Designing a minibinder against a Rap1a/Tai immunity protein

A phenylalanine stands where a helix gives way to a loop, amid a patch of leucines, threonines and acidic side chains. This is our site on the target, a Rap1a/Tai family immunity protein from the Pseudomonas syringae group. Nothing here is measured: every structure and every effect on binding is computed.

Target: MKSVLLLGMLTFWWAGYAIADGNALLKQCQSAQQLIDGNQISSTYDAGECIGTLQATVDTLEIARHTFSNDKNKPLAPLICWPSNKVIPKTQGLRIVIKYLEQHPQELHLNGSTLAVLALAGAFPCK

Starting binder, 72 residues: GELDVDLDELSEEELREVMLPYMEARIRKRAAEARLHADDPEDLRFIDRTSERMLSAMYAFIPVYLARRRNN

In silico complex, binder last:
Amino acid sequence: MKSVLLLGMLTFWWAGYAIADGNALLKQCQSAQQLIDGNQISSTYDAGECIGTLQATVDTLEIARHTFSNDKNKPLAPLICWPSNKVIPKTQGLRIVIKYLEQHPQELHLNGSTLAVLALAGAFPCK
Amino acid sequence: GELDVDLDELSEEELREVMLPYMEARIRKRAAEARLHADDPEDLRFIDRTSERMLSAMYAFIPVYLARRRNN
């Protein structure tokens, strides 16, 4: 009778199909930048995928920061220390991620979420 | 933070055992709360896709944290 509680473990070997690498993420985020700039947009679907990936990355980093920050873990627990303790505007985050991807072509084969984390955490280190 | 744990004293395996379940639970709780307010299938698919992206970012968090710890 224990049916549905064996939940999150069942599909982990299919995760690779859903995750864009850095090449795909860069293309997606270039479409998002076109949207913000008011230019002709190569793909509204790609723009949405980029924005969704960035939002999820920021939200996950915020969960980690709130969950694991304490006096014992400073400064190492949070990966990101936002200026003025406020999450940056999404347009700024977008520019940071695009710049990181453009500057690291040798990493573009890697997982897009990893690259987004590296880009944002690298831009706002805790020191 | 909600946990009173010294992350710098934990091995890589212990970090995964401590951090992943708590973060996964919070991500799933956020998704469950969002589902309570979702009425159509498109919103449900968006919530699920967002959760998958957050879980992917969560797995990326650990190696980045460990690299920072080694450089400190």

Swaps are always in the binder, and the residues they touch are the target's.

Design 1. Ala57, in the binder's second helix, rests against target Thr60. Is p.Ala57Ser an improvement on the starting binder? Prediction: no, it's on par. Serine keeps that contact, probably because it is nearly as small. Alanine stays.

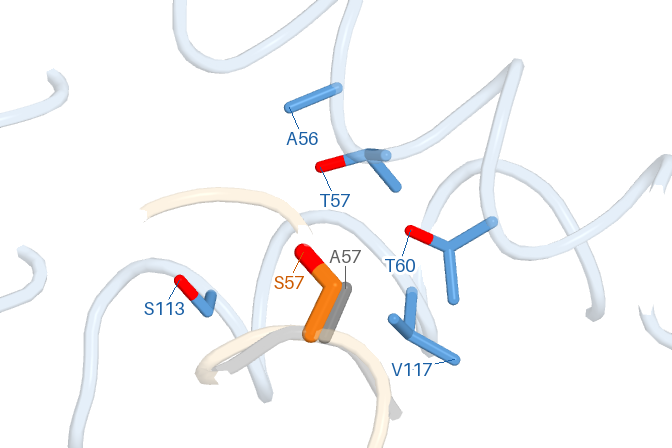
The p.Ala57Ser swap near target Thr57 and Thr60, with the old side chain gray, the new one orange and target residues blue. Only one of the repeated predictions is pictured each time, with dashes for its possible hydrogen bonds; some don't hold up in repeat predictions, and the text doesn't count them.

Design 2. Glu2, in the binder's opening loop, makes a backbone hydrogen bond with target Thr67. Briefly, p.Glu2Pro and binding? Prediction: no effect. Proline, which lacks a backbone NH, leans on Thr67 instead, apparently an even trade. We set it aside.

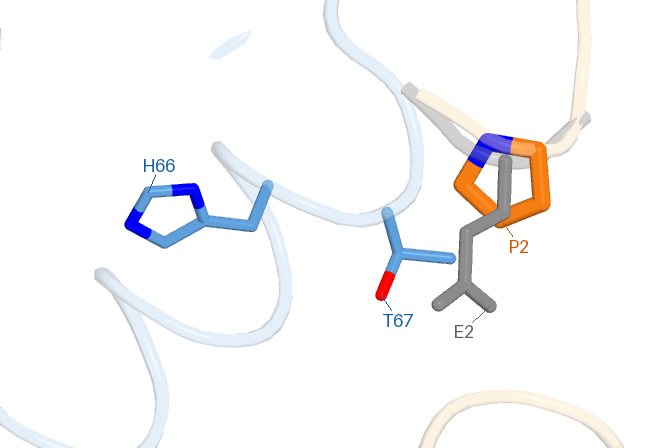
The p.Glu2Pro swap beside target His66 and Thr67.

Design 3. Binder Leu3 touches Thr67 and Phe68 and hydrogen-bonds through its backbone to Thr67 and Asn70. Tyr22, in the first helix, has no steady partner; Val64, in the second, meets Leu79, Val117 and Leu118. Is p.Leu3Ala + p.Tyr22His + p.Val64Ile a help, a hindrance or neither? Prediction: a help. Ala3 lets go and neighbouring backbone bonds vanish, but His22 reaches Phe68, and Ile64 may fill its hydrophobic patch better. No swap can claim the credit alone; together they become the working design.

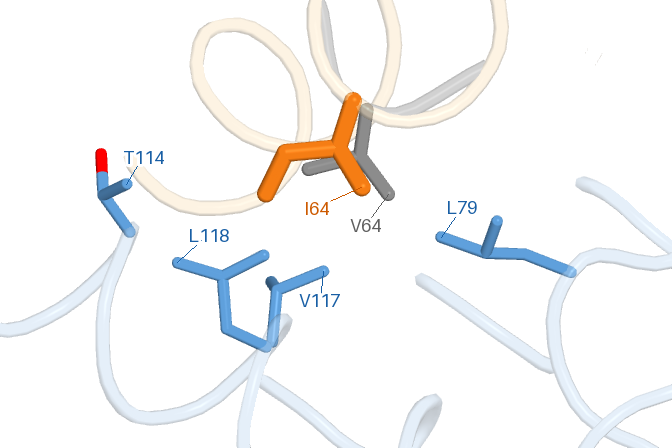
The p.Val64Ile swap among target Leu79, Val117 and Leu118.

Design 4. Binder Leu7, in the opening loop, touches Phe68 and Leu76. In the second helix, Leu55 has no steady partner and Phe61 covers Leu61, Ala64 and Leu79. What would you expect p.Leu7Ile + p.Leu55Gln + p.Phe61Leu to do to binding? Prediction: probably weaken it. Ile7 trades Phe68 for Pro75, binder Leu61 trades Ala64 for Val117, and Gln55 stays unengaged. The new shapes may fit less well, and we drop them.

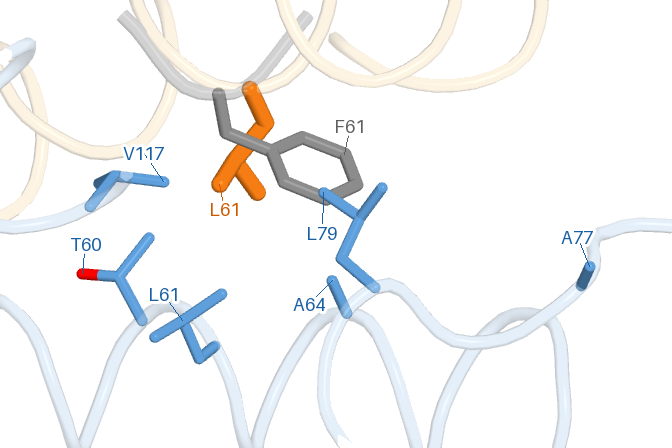
The p.Phe61Leu swap near target Leu61, Ala64, Leu79 and Val117.

Design 5. In the first helix, binder Met19 touches Phe68 and Arg26 touches Ile63; in the second, Ser56 meets Ile19 and hydrogen-bonds to Ser113. Does p.Met19Phe + p.Arg26Lys + p.Ser56Asn retain less predicted affinity than the working design? Prediction: yes, far less. Phe19 keeps Phe68, but Lys26 only grazes the target, Asn56 loses the hydrogen bond, and the binder shifts. Crowding by the larger residues is one possible cause. We discard all three.

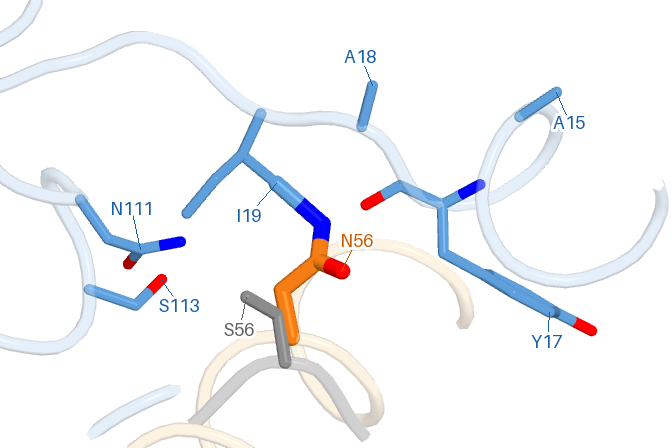
The p.Ser56Asn swap near target Ile19 and Ser113.

Design 6. Along the second helix, binder Glu52 has no steady partner, Tyr65 touches Ala77, and Arg68 lies against Leu79 and Ala121. Does p.Glu52Asp + p.Tyr65Ser + p.Arg68Lys improve on the working design? Prediction: no, it's a large step backward. Asp52 and Ser65 hold nothing, and Lys68 just brushes Leu79. The binder moves, and three of its residues leave Phe68, suggesting that the large side chains help seat it. They stay.

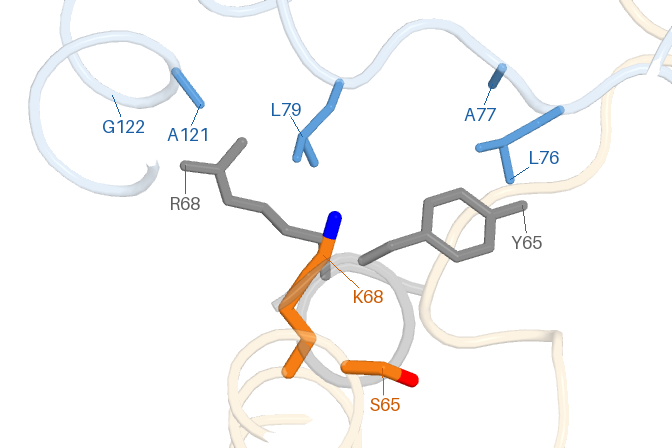
The p.Tyr65Ser + p.Arg68Lys swaps near target Leu76, Ala77, Leu79 and Ala121.

Design 7. Binder Leu7 still lies against Phe68 and Leu76. In brief, what does p.Leu7Phe do to binding? Prediction: improves it. The ring keeps both partners and adds Lys74 and Pro75, while binder Leu15 and Met19 join it on Leu76. A broad aromatic face seems to bridge the target's helix and loop better than leucine. Phe7 enters the working design.

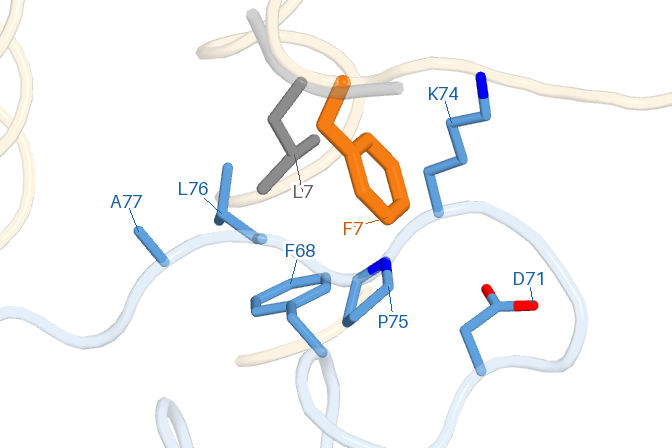
The p.Leu7Phe swap beside target Phe68, Lys74, Pro75 and Leu76.

Design 8. Binder Asn71 ends the second helix without a steady partner. Your verdict on p.Asn71Ala: help, hindrance or neither? Prediction: neither, really. Alanine is equally unengaged, as we might expect away from the interface. Asparagine stays.

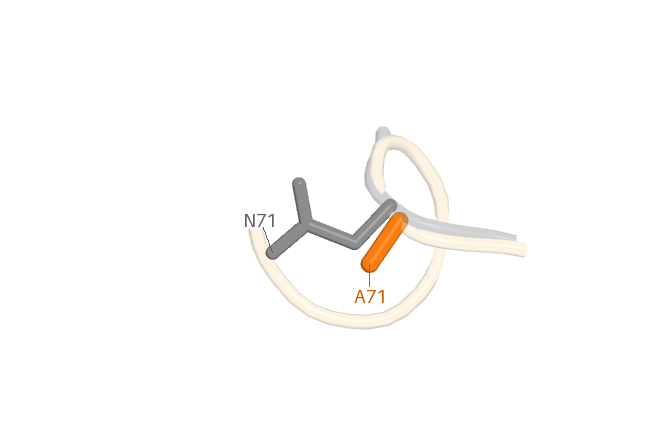
The p.Asn71Ala swap, with no target residue close enough to draw.

Design 9. In the first helix, binder Val18 grazes Phe68 and Arg30 forms a salt bridge with Asp59; in the second, Thr50 grazes Ala56. How might p.Val18Ala + p.Arg30Leu + p.Thr50Ile change binding, if at all? Prediction: probably weaken it greatly. Ala18 still skims Phe68, Ile50 meets Gly52, and Leu30 merely brushes Ile63. Leaving Asp59 without a positive partner is a plausible cause, though not isolated. None is kept.

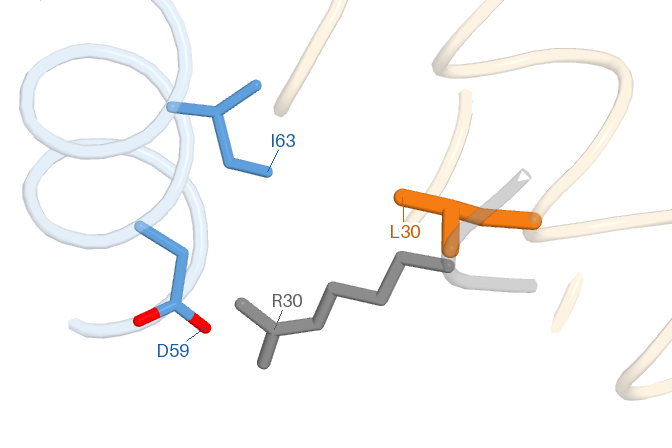
The p.Arg30Leu swap near target Asp59 and Ile63.

Design 10. Binder Arg26 touches Ile63. In the second helix, Arg53 pairs with Glu49 and touches Gly52, while Met54 covers Ala56, Asp59 and Ile63. Does p.Arg26Glu + p.Arg53Leu + p.Met54Lys hold less predicted affinity than the working design? Prediction: yes, less. Glu26 keeps Ile63, Leu53 forfeits the salt bridge, and Lys54 takes Asp59 over from binder Arg30. Less positive charge probably suits this acidic stretch poorly. We keep the working design.

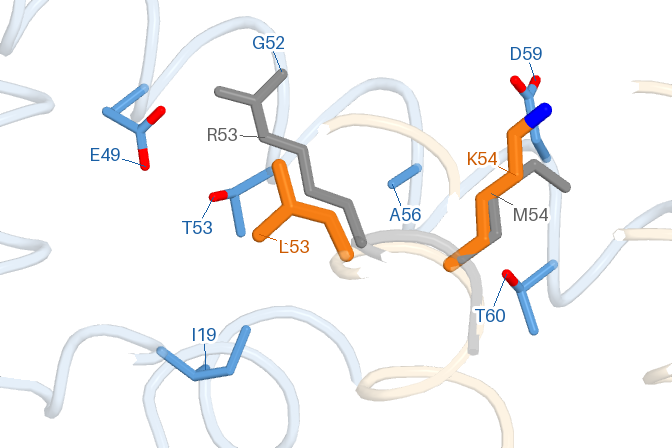
The p.Arg53Leu + p.Met54Lys swaps near target Glu49, Gly52, Ala56 and Asp59.

Design 11. Binder Glu2 now has no steady partner, Thr50 grazes Ala56, and Ser56 hydrogen-bonds to Ser113. Is p.Glu2Pro + p.Thr50Asp + p.Ser56Ala an improvement? Prediction: yes, it is. Pro2 settles on Thr67 and Phe68, and binder Ala56 on Ile19. Asp50 sits near the like-charged Asp59, which hardly explains a gain. Added nonpolar contact may outweigh that repulsion, though proline alone made no difference earlier. All three join the working design.

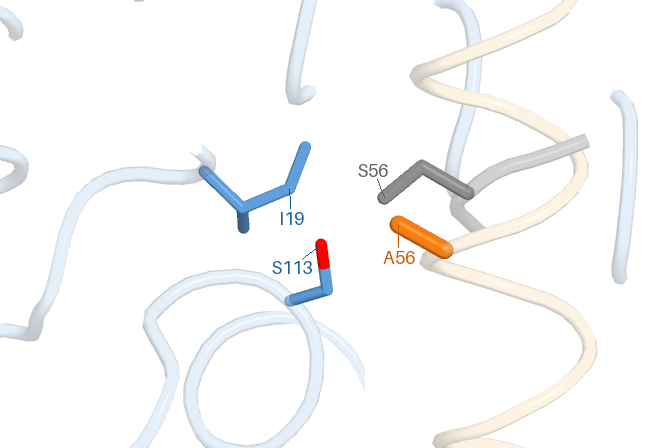
The p.Ser56Ala swap beside target Ile19 and Ser113.

Design 12. Binder Pro2 touches Thr67 and Phe68, Arg26 touches Ile63 and Thr67, and Ala57 touches Thr57 and Thr60. Briefly, p.Pro2Ile + p.Arg26Asn + p.Ala57Gly and binding? Prediction: impairs it severely. Ile2 only skims Asp71, Asn26 hydrogen-bonds to Thr67 but leaves Ile63, and Gly57 makes glancing contacts. Packing thins at all three places, so any could contribute. We drop them.

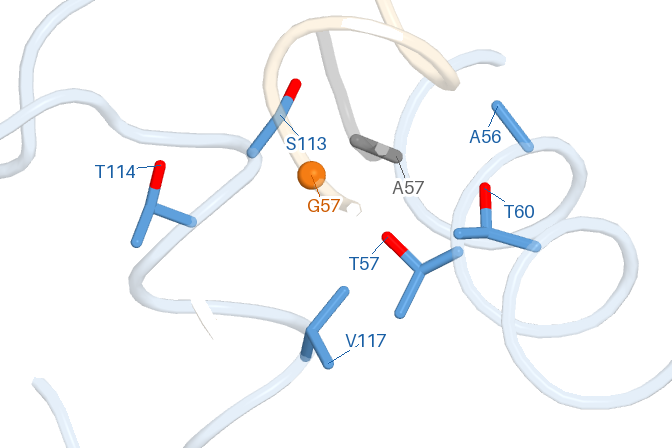
The p.Ala57Gly swap near target Thr57, Thr60 and Ser113.

Design 13. Take binder Ala57 by itself, against the same two threonines. Is p.Ala57Gly a help, a hindrance or neither? Prediction: a hindrance, though milder than the triple swap. Glycine holds no steady contact, and binder Met54 loses its backbone bond to Thr60. Since serine was tolerated, the position seems to need a small side chain, for packing or helix stability. Alanine stays.

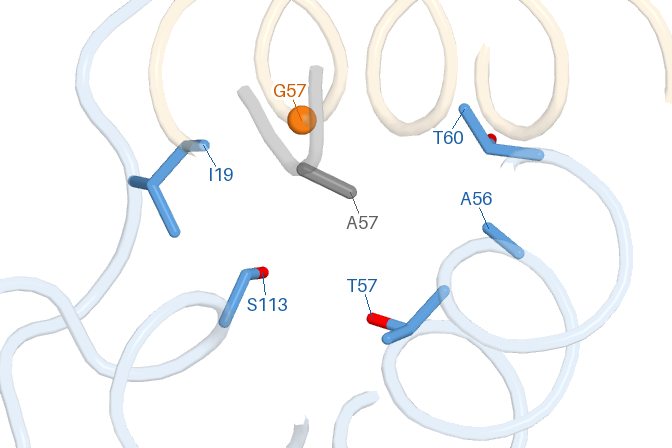
The p.Ala57Gly swap near target Ala56, Thr57 and Thr60.

Design 14. In the second helix, binder Asp48 has no steady partner, Asp50 lies near Asp59, and Ala56 touches Ile19. What do you expect of p.Asp48Val + p.Asp50Met + p.Ala56Met? Prediction: probably much weaker binding. Val48 stays unengaged, Met50 gains Gly52, Gln55 and Ala56, and Met56 keeps Ile19. These contacts don't explain the decline, though bulk at position 56 is again a suspect. None carries forward.

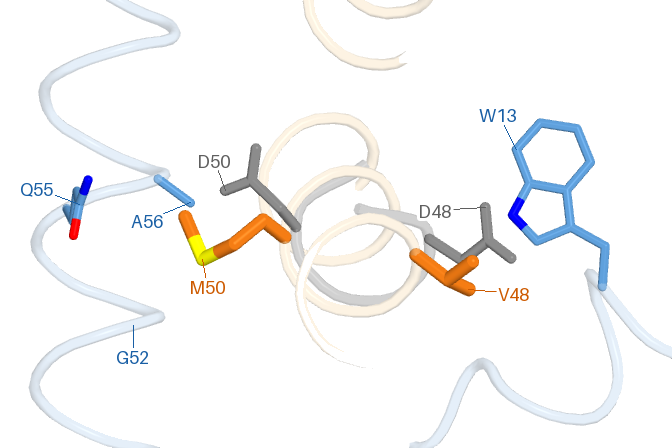
The p.Asp48Val + p.Asp50Met swaps near target Gly52, Gln55 and Ala56.

Design 15. Binder Phe7 spans Phe68, Pro75 and Leu76, Arg53 pairs with Glu49, and Ala56 touches Ile19. Does p.Phe7Met + p.Arg53Val + p.Ala56Ser retain less predicted affinity? Prediction: yes, much less. Met7 loses Pro75, Val53 touches Thr53 and Ala56 but cannot pair with Glu49, and Ser56 hydrogen-bonds to Asn111. Earlier working designs carried serine there, so the lost ring and charge are likelier causes. We discard the set.

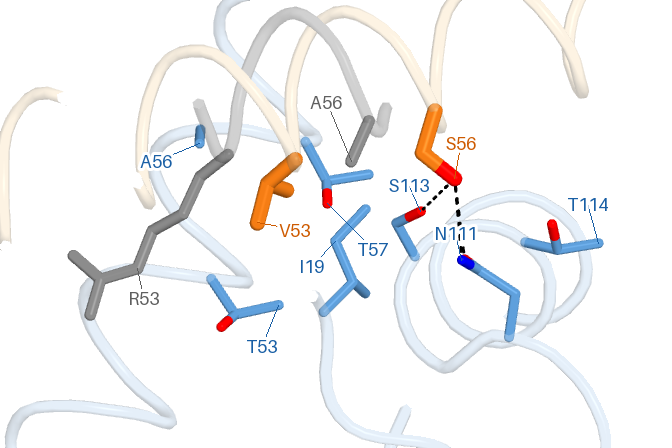
The p.Arg53Val + p.Ala56Ser swaps near target Ile19, Thr53, Ala56 and Asn111.

Design 16. Binder Pro2 touches Thr67 and Phe68, Ala3 now touches Asn70, and Met54 covers Ala56, Asp59 and Ile63. Does p.Pro2Ala + p.Ala3Leu + p.Met54Lys improve on the working design? Prediction: no, it's level. Ala2 grazes Ser69, and Leu3 makes a backbone bond to Asn70. Lys54 again replaces binder Arg30 in pairing with Asp59, so the salt bridge moves, probably with little gain. The working design stands.

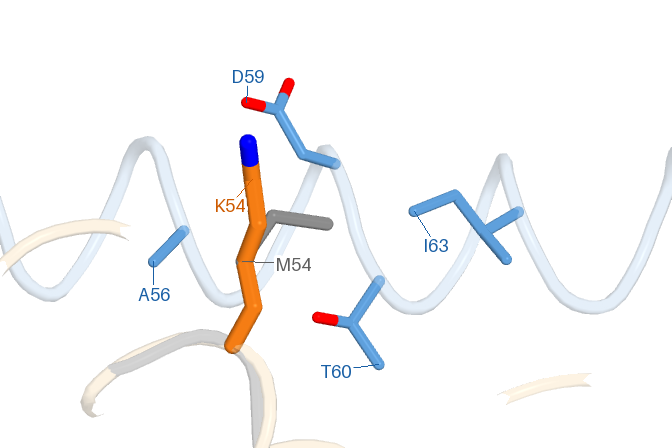
The p.Met54Lys swap near target Ala56, Asp59, Thr60 and Ile63.

Design 11 is the best overall, predicted to bind far better than the start, with a confidently modelled interface. It carries p.Glu2Pro + p.Leu3Ala + p.Leu7Phe + p.Tyr22His + p.Thr50Asp + p.Ser56Ala + p.Val64Ile.

Final binder: GPADVDFDELSEEELREVMLPHMEARIRKRAAEARLHADDPEDLRFIDRDSERMLAAMYAFIPIYLARRRNN

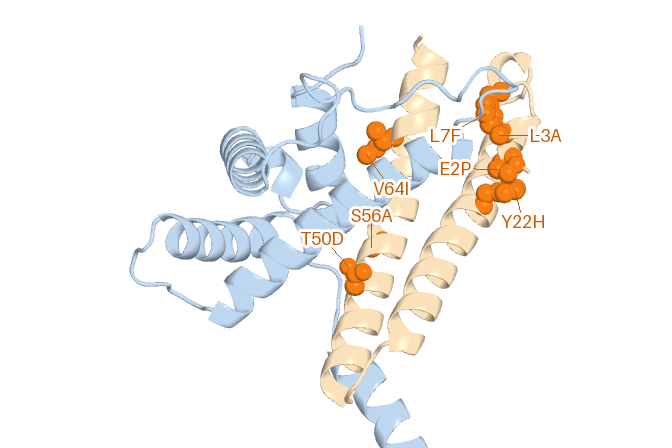
The final complex, with the target pale blue, the binder pale orange and side chains that differ from the start as orange spheres.

So what does this target want? The predictions favor covering its Phe68, Pro75 and Leu76 with an aromatic ring at binder position 7, the one gain traced to a single swap. Binder Met19, His22 and Met23 complete the cover on Phe68. Around target Leu79, they favor substantial side chains: binder Phe61, Ile64, Tyr65 and Arg68. They also favor positive partners for target Glu49 and Asp59, here binder Arg53 and Arg30, with Arg26 lying along target Ile63 and small residues at binder positions 56 and 57.

They argue against glycine at binder position 57. More tentatively, since these swaps came in groups, they disfavor bulk at 56, replacing Arg26, trimming Tyr65 and Arg68, and leaving either of those two target acids unpaired.